Designing a minibinder against a DUF985 protein

The target is a DUF985 domain-containing protein from Actinomycetota.

Target sequence: MYQFNADDLTDPAALGMQPHPEGGWYVEHYRNPQDVATPNGPRGLATAISFLLQPGQESAWHRVRSDELWFWQGGGPLELDLGGDGARPGDATTYTLGLGGQLLVPANVWQAARPAGDETVIVGCVVTPGFDFADFELA

Starting minibinder: SNMTRKELLQEAMVLVREAHRGPDEPGTESSKRRTAKLREVVDKLEARGGAKQKKRLANVRAMLADLEAAQ

A model of the two together, with the target as the first chain:
Amino acid sequence: MYQFNADDLTDPAALGMQPHPEGGWYVEHYRNPQDVATPNGPRGLATAISFLLQPGQESAWHRVRSDELWFWQGGGPLELDLGGDGARPGDATTYTLGLGGQLLVPANVWQAARPAGDETVIVGCVVTPGFDFADFELA
Amino acid sequence: SNMTRKELLQEAMVLVREAHRGPDEPGTESSKRRTAKLREVVDKLEARGGAKQKKRLANVRAMLADLEAAQ
Repeated sequence: MYQFNADDLTDPAALGMQPHPEGGWYVEHYRNPQDVATPNGPRGLATAISFLLQPGQESAWHRVRSDELWFWQGGGPLELDLGGDGARPGDATTYTLGLGGQLLVPANVWQAARPAGDETVIVGCVVTPGFDFADFELA
Repeated sequence: SNMTRKELLQEAMVLVREAHRGPDEPGTESSKRRTAKLREVVDKLEARGGAKQKKRLANVRAMLADLEAAQ
């Protein structure tokens, strides 16, 4: 079981998280070992991470060749932008994700995210078929 | 010859994960080599991405400083 204490959001390393070079903190705590065939090769059935953004941090515009579900888990509200599935991010549609919220980012849809205010945000992110850097593209 | 921004990001994420999971004791040749490589990759990412990339890398730089001090 993975569980964080909301009072520990000021120290993500103490939560077992590692810093992300594009901003924020993450830890992978689930990777299904069964493979499914994809156009880019075999992938696990699903992966799951916890992802944390402190005020002023962001997840830069990117897309993944798999569906990604975002689940709000704590802290403040998150802004998540979807920019369509064109060659570049298009006009963004902004969603605010808070208590009880979840959002599907369909495969190949451009996404970006940041805390909506001055509070740290922690979310769960499930990618299916499972995450692989071969499927990851930056704007 | 030069790595792309995507390749540098992928390398940085691998190096951060390995440093976080602690495969080697500080001061070993493998730990020193891995730490020096992470410094190189972070510097290249900052050089290409400007002020926004420096801000995004602040947490990785803090981790890197701790790793360097431990060598």

All structures and outcomes described here are computed predictions that no experiment has checked.

Problem: The starting binder is the first template, meaning the best design so far. Its Leu9 touches target Pro21, Glu22, Phe136 and Leu138, its Met13 target His20, Pro21 and Phe133, its Arg17 target Gln18, and its Met63 target Pro19. What does p.Leu9Ile/p.Met13Val/p.Arg17Glu/p.Met63Phe do?

Solution: It is predicted to improve binding and becomes the template. Ile9 trades target Phe136 for Phe133, which Val13 releases. Glu17 hydrogen-bonds to target Gln18, and Phe63 stays on target Pro19. Compact side chains and the new bond may help, but their effects cannot be separated.

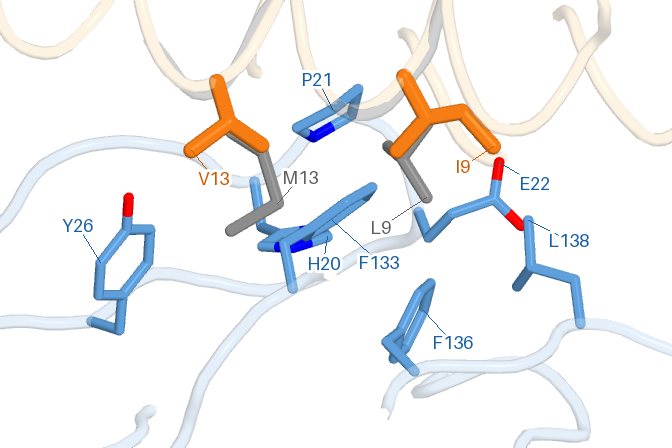
Binder p.Leu9Ile/p.Met13Val near target His20, Pro21 and Phe133, with old side chains gray, new ones orange and target residues blue. Only one of the repeated predictions is pictured each time, with dashes for its possible hydrogen bonds; the text follows the consensus of the predictions, so the two can differ.

Problem: Binder Val16 rests on target Pro19, while Pro23, in a binder loop, has no lasting contact. How does p.Val16Ile/p.Pro23Ala fare?

Solution: The modelled interaction gets stronger, and both mutations are carried forward. Ile16 still meets target Pro19, and Ala23 stays free. The contacts do not explain the gain.

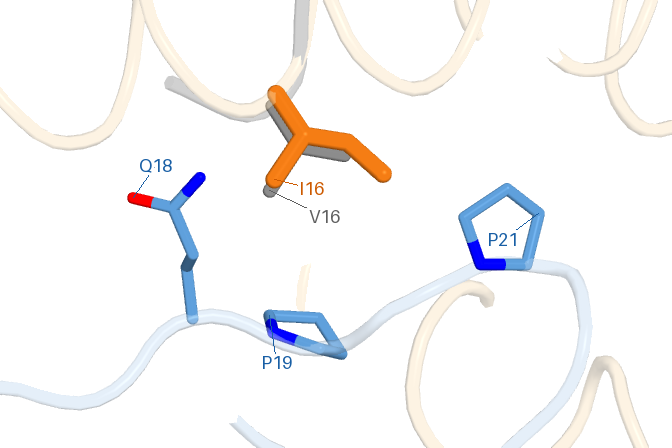
Binder p.Val16Ile beside target Gln18, Pro19 and Pro21.

Problem: Binder Arg5 forms a salt bridge with target Glu22, Lys6 hydrogen-bonds to the target's Phe136 backbone, and Gln10 and Phe63 touch target Phe133 and Pro19, respectively. What follows from p.Arg5Pro/p.Lys6Arg/p.Gln10Arg/p.Phe63Leu?

Solution: This mutant is predicted to impair binding severely, and it cannot be placed reliably on the target. Proline may distort the binder's first helix as well as remove the salt bridge.

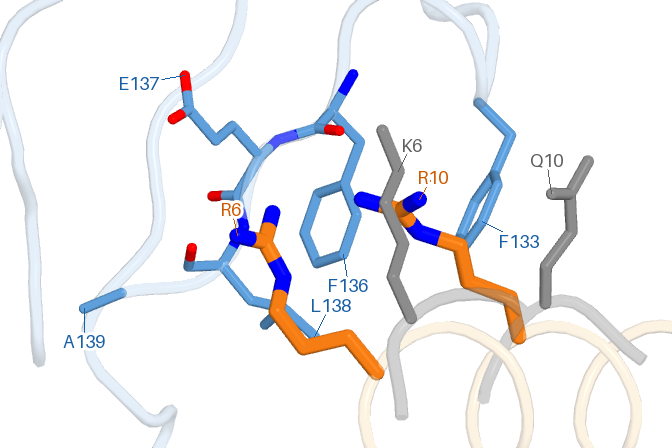
Binder p.Lys6Arg/p.Gln10Arg laid onto the template's pose, near target Phe133 and Phe136.

Problem: Binder Glu17 now hydrogen-bonds to target Tyr26, while Asn59 lies against target Trp25 and hydrogen-bonds to target Gln57. Does p.Glu17Val/p.Asn59Thr help or hurt?

Solution: It is expected to hurt. Val17 only grazes target Gln18 and Tyr26, and Thr59 touches target Pro19 and Trp25. Losing the hydrogen bonds probably outweighs the new packing.

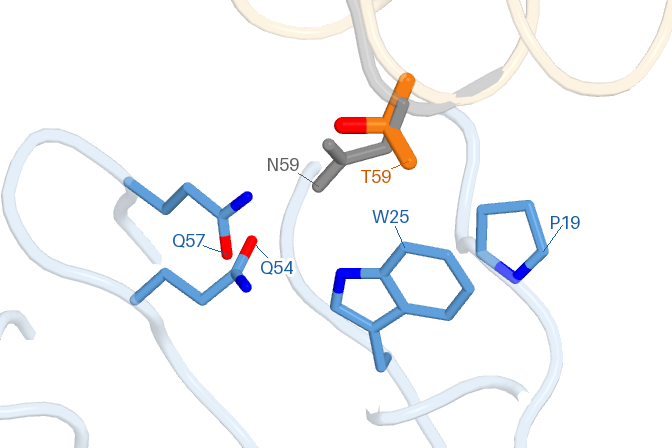
Binder p.Asn59Thr with target Pro19, Trp25 and Gln57.

Problem: In the binder's first helix, Ile9 meets target Glu22 and Leu138, Gln10 target Phe133, Val13 target His20 and Pro21, and Glu17 target Tyr26. What about p.Ile9Met/p.Gln10Ile/p.Val13Met/p.Glu17Met?

Solution: The modelled interaction gets much weaker. Met9 adds target Pro21, Met13 reaches target Phe136, and Ile10, Met13 and Met17 all gather on target Phe133. The Tyr26 bond is gone, and long, flexible methionines may cost more to hold still than their contacts repay.

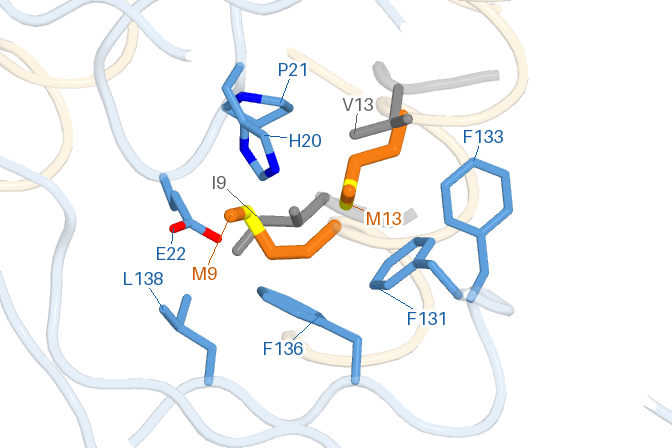
Binder p.Ile9Met/p.Val13Met near target Pro21, Phe133, Phe136 and Leu138.

Problem: Binder Glu17 bonds to target Tyr26, and Val60, in the third helix, sits against target Pro19 and Pro21. What is the effect of p.Glu17Gln/p.Val60Arg?

Solution: It is predicted to diminish binding sharply, with no dependable model of the complex. A long, charged arginine probably suits the nonpolar proline rings poorly, though Gln17 may contribute.

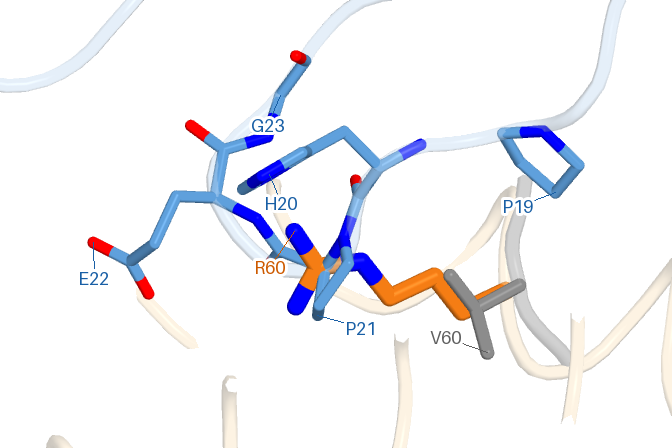
Binder p.Val60Arg laid onto the template's pose, by target Pro19 and Pro21.

Problem: Binder Gln10 touches target Phe133, Val13 target His20 and Pro21, and Ile16 target Pro19, while Gln53 hydrogen-bonds to target Glu22. How does p.Gln10Glu/p.Val13Phe/p.Ile16Val/p.Gln53Arg compare with the template?

Solution: It is predicted to weaken binding. Glu10 keeps target Phe133 and Val16 meets target Gln18 and Pro19, but Arg53 finds no stable partner. Phe13 leaves target His20 for Tyr26 and Phe133. Its bulk may unsettle its neighbors, since binder Arg5 loses its salt bridge and binder Leu57 leaves target Pro21.

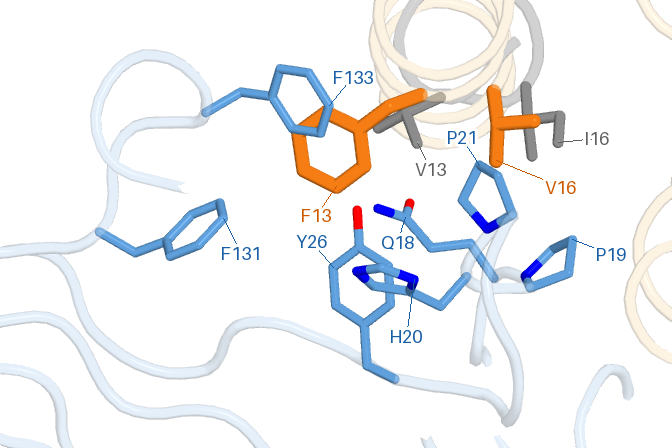
Binder p.Val13Phe/p.Ile16Val with target Pro19, Pro21, Tyr26 and Phe133.

Problem: Binder Val13 and Ile16 cover target Pro19 to Pro21, Arg56 forms salt bridges with target Glu22 and Glu58, and Asn59 engages target Trp25 and Gln57. What happens with p.Val13Tyr/p.Ile16Leu/p.Arg56Lys/p.Asn59Gly?

Solution: These mutations are expected to hurt badly. Tyr13 extends to target Tyr26 and Phe131, Leu16 moves to target Pro21, Lys56 pairs only with target Glu22, and Gly59 hardly reaches the target. Crowding at 13 and a helix-loosening glycine at 59 are plausible causes.

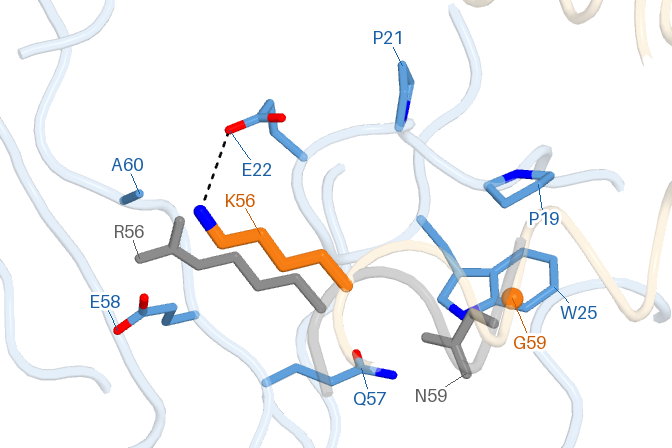
Binder p.Arg56Lys/p.Asn59Gly near target Glu22, Trp25, Gln57 and Glu58.

Problem: Binder Gln10 leans on target Phe133, and Arg56 pairs with target Glu22 and Glu58. Where does p.Gln10Asp/p.Arg56Tyr lead?

Solution: The modelled interaction gets weaker. Asp10 loses contact, Tyr56 settles on target Pro19, His20 and Pro21, and the binder shifts, drawing its Arg5 and Ile9 off target Glu22. The aromatic ring may favor a less suitable pose.

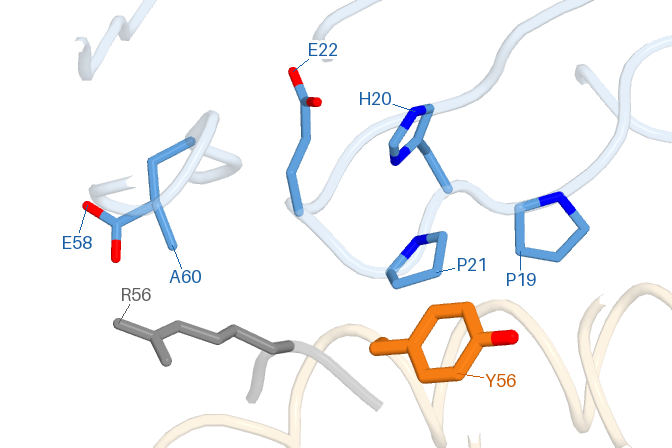
Binder p.Arg56Tyr with target Pro19, His20, Pro21, Glu22 and Glu58.

Problem: Binder Arg5 pairs with target Glu22, and Val60 covers target Pro19 and Pro21. What does p.Arg5Ser/p.Val60Ala do?

Solution: It is predicted to weaken binding greatly, leaving the binder's placement uncertain. The shorter side chains probably give up both the salt bridge and nonpolar cover for the prolines.

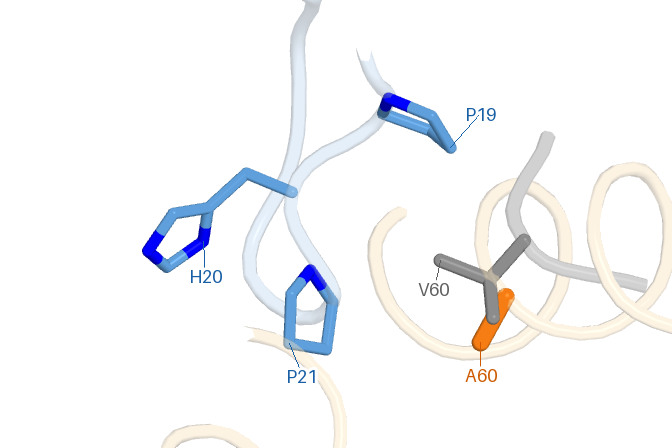
Binder p.Val60Ala laid onto the template's pose, by target Pro19, His20 and Pro21.

Problem: Binder Arg5 and Glu17 make polar links to target Glu22 and Tyr26, respectively. How does p.Arg5Ala/p.Glu17Ala fare?

Solution: The pair is predicted to impair binding. Ala5 has no lasting contact, and Ala17 just brushes target Gln18. Alanine suits helices, so lost contacts are a likelier cause than a damaged fold.

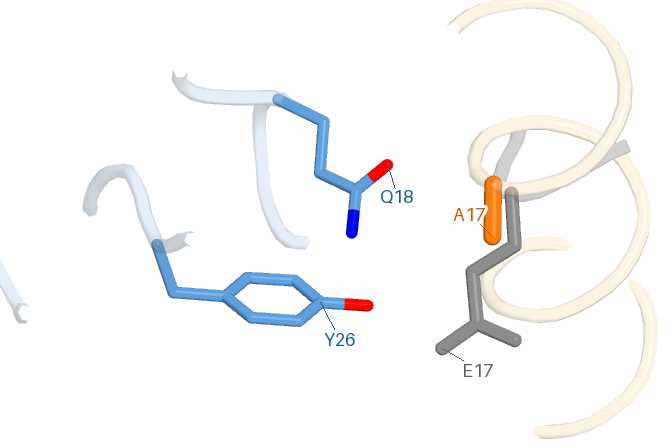
Binder p.Glu17Ala near target Gln18 and Tyr26.

Problem: Binder Arg5 pairs with target Glu22, Lys6 bonds to the target's Phe136 backbone, and Ile16 and Leu57 touch target Pro19 and Pro21, respectively. What comes of p.Arg5Tyr/p.Lys6Leu/p.Ile16Leu/p.Leu57Met?

Solution: This mutant is predicted to diminish binding. Tyr5 and Leu6 lie against target Leu138, Leu6 also meets target Phe136, and Leu16 and Met57 keep their proline partners. The added packing apparently does not replace the polar links.

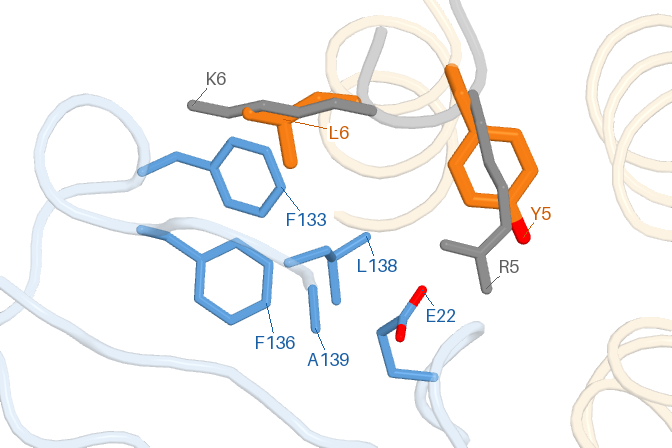
Binder p.Arg5Tyr/p.Lys6Leu with target Glu22, Phe136 and Leu138.

Problem: The binder's own His20 bonds to the target's Gly16 backbone and touches target Gln18. Binder Gln10 meets target Phe133, Val13 target His20 and Pro21, and Gln53 target Glu22. What about p.Gln10Leu/p.Val13Phe/p.His20Gly/p.Gln53Met?

Solution: The modelled interaction gets far weaker. Leu10 keeps target Phe133, Phe13 reaches target Tyr26, Phe131 and Phe133, Gly20 only skims target Gln18, and Met53 has no steady partner. Losing the histidine's bond while adding bulk at 13 is a likely explanation.

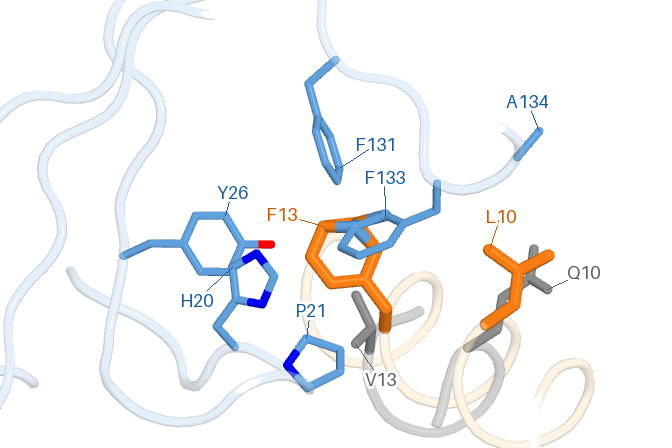
Binder p.Gln10Leu/p.Val13Phe near target Pro21, Tyr26, Phe131 and Phe133.

Problem: Binder Lys6 bonds to the target's Phe136 backbone, and Ala12 sits against target Pro21. Does p.Lys6Asp/p.Ala12Pro help or hurt?

Solution: It is expected to hurt severely, and no trustworthy pose emerges. A mid-helix proline probably disrupts the first helix, and aspartate cannot donate lysine's hydrogen bond.

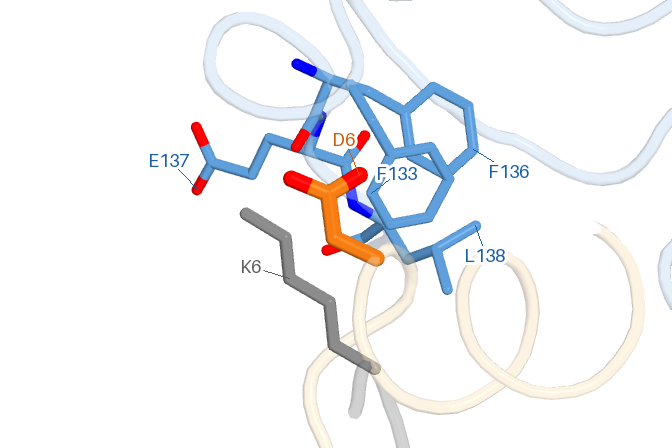
Binder p.Lys6Asp laid onto the template's pose, by target Phe136 and Glu137.

Problem: Binder Arg56 pairs with target Glu22 and Glu58, and a helical turn away Val60 touches target Pro19 and Pro21. What follows from p.Arg56Thr/p.Val60Ile?

Solution: It is predicted to impair binding greatly, and the complex is too uncertain to show contacts. Position 60 may lack room for isoleucine, or polar threonine may suit 56 poorly.

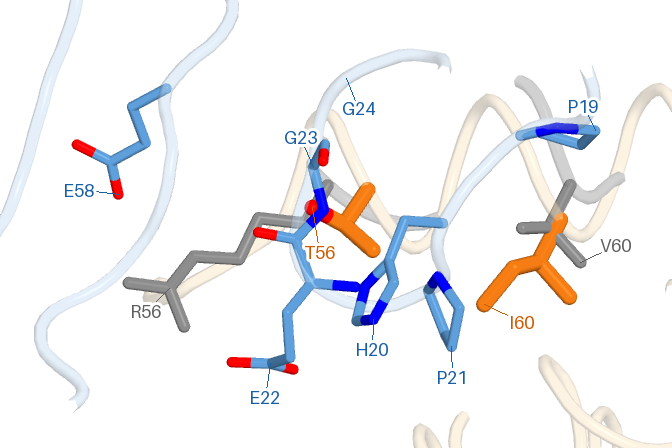
Binder p.Arg56Thr/p.Val60Ile laid onto the template's pose, near target Pro19, Pro21, Glu22 and Glu58.

Problem: Binder Arg5 pairs with target Glu22, and Ile9 lies against target Glu22 and Leu138. How does p.Arg5Gly/p.Ile9Phe turn out?

Solution: The modelled interaction gets much weaker, with no reliable placement. Glycine may loosen the helix, and phenylalanine may overfill the isoleucine's space.

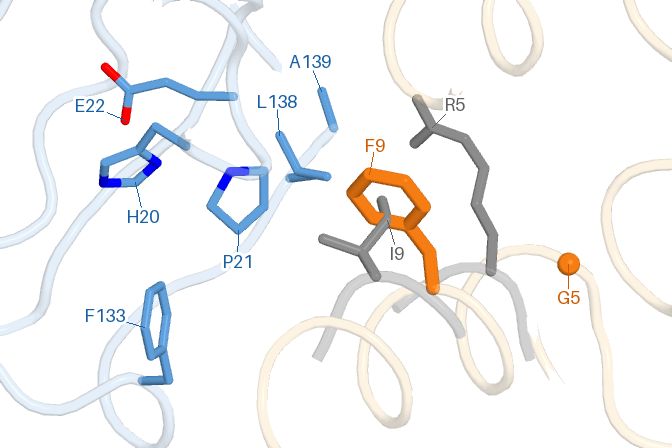
Binder p.Arg5Gly/p.Ile9Phe with target Pro21, Glu22 and Leu138.

Problem: Binder Gln10 touches target Phe133 and Ala12 target Pro21. Gln53 hydrogen-bonds to target Glu22, and Arg56 pairs with target Glu22 and Glu58. What does p.Gln10Lys/p.Ala12Leu/p.Gln53Met/p.Arg56Val do?

Solution: It is predicted to boost binding greatly and becomes the template. Val56 nestles against target Glu22 and Ala60. Lys10 has no lasting contact, and Leu12 and Met53 only graze target Pro21 and Leu138, respectively. Binder Arg5 leaves target Glu22 to hydrogen-bond with the backbone of target Leu138 and Ala139. Compact packing and these bonds may outweigh the lost salt bridges, though no single mutation can be credited.

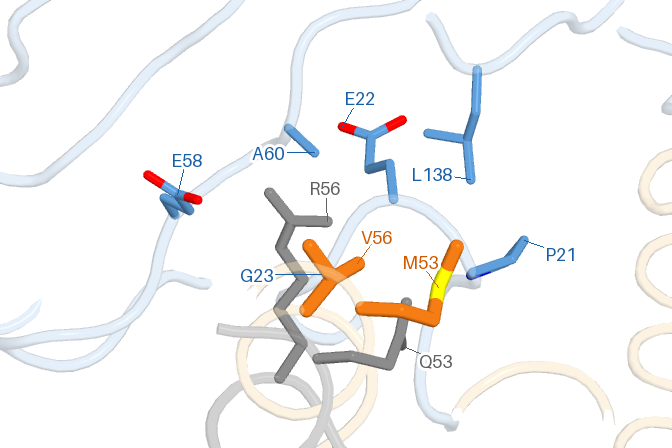
Binder p.Gln53Met/p.Arg56Val near target Glu22, Glu58, Ala60 and Leu138.

Problem: Binder Lys6 now only brushes target Ala134 and Phe136, and Leu38, in the binder's second helix, has no stable target contact. What is the effect of p.Lys6Asn/p.Leu38Met?

Solution: Predicted binding is essentially unchanged, so the template stays. Neither new residue engages the target, and there was probably little to lose.

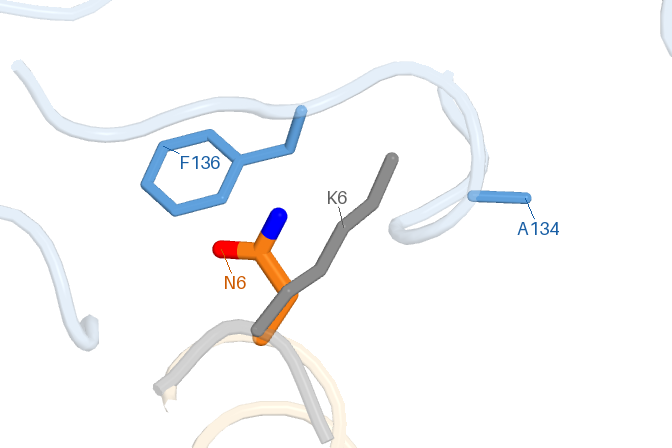
Binder p.Lys6Asn beside target Ala134 and Phe136.

The best design carries p.Leu9Ile/p.Gln10Lys/p.Ala12Leu/p.Met13Val/p.Val16Ile/p.Arg17Glu/p.Pro23Ala/p.Gln53Met/p.Arg56Val/p.Met63Phe. Together these are predicted to strengthen binding greatly over the start, with a confidently modelled interface.

Final sequence: SNMTRKELIKELVVLIEEAHRGADEPGTESSKRRTAKLREVVDKLEARGGAKMKKVLANVRAFLADLEAAQ

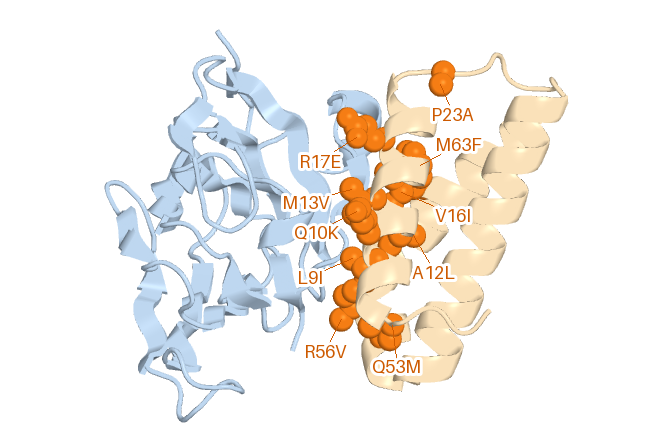
The whole final complex, with the target pale blue, the binder pale orange and side chains that differ from the start as orange spheres.

The predictions favor nonpolar cover for target Pro19 and Pro21, supplied by binder Ile9, Val13 and Ile16 in the first helix and Val60 and Phe63 in the third, with compact Val56 against target Glu22 and Ala60. Around this core they favor binder side chains that hydrogen-bond to the target's backbone: Arg5 to target Leu138 and Ala139, His20 to target Gly16, and Asn59 to target His20 and Gly24. Binder Glu17 also seems worth keeping, although it has no steady contact in the final model.

The predictions disfavor bulky residues at binder positions 9 and 13, replacing Arg5 or Val60, and putting proline or glycine in the contacting helices. These are inferences from combined mutations, but together they suggest that a close fit matters more to this target than extra hydrophobic bulk or salt bridges to its Glu22 and Glu58.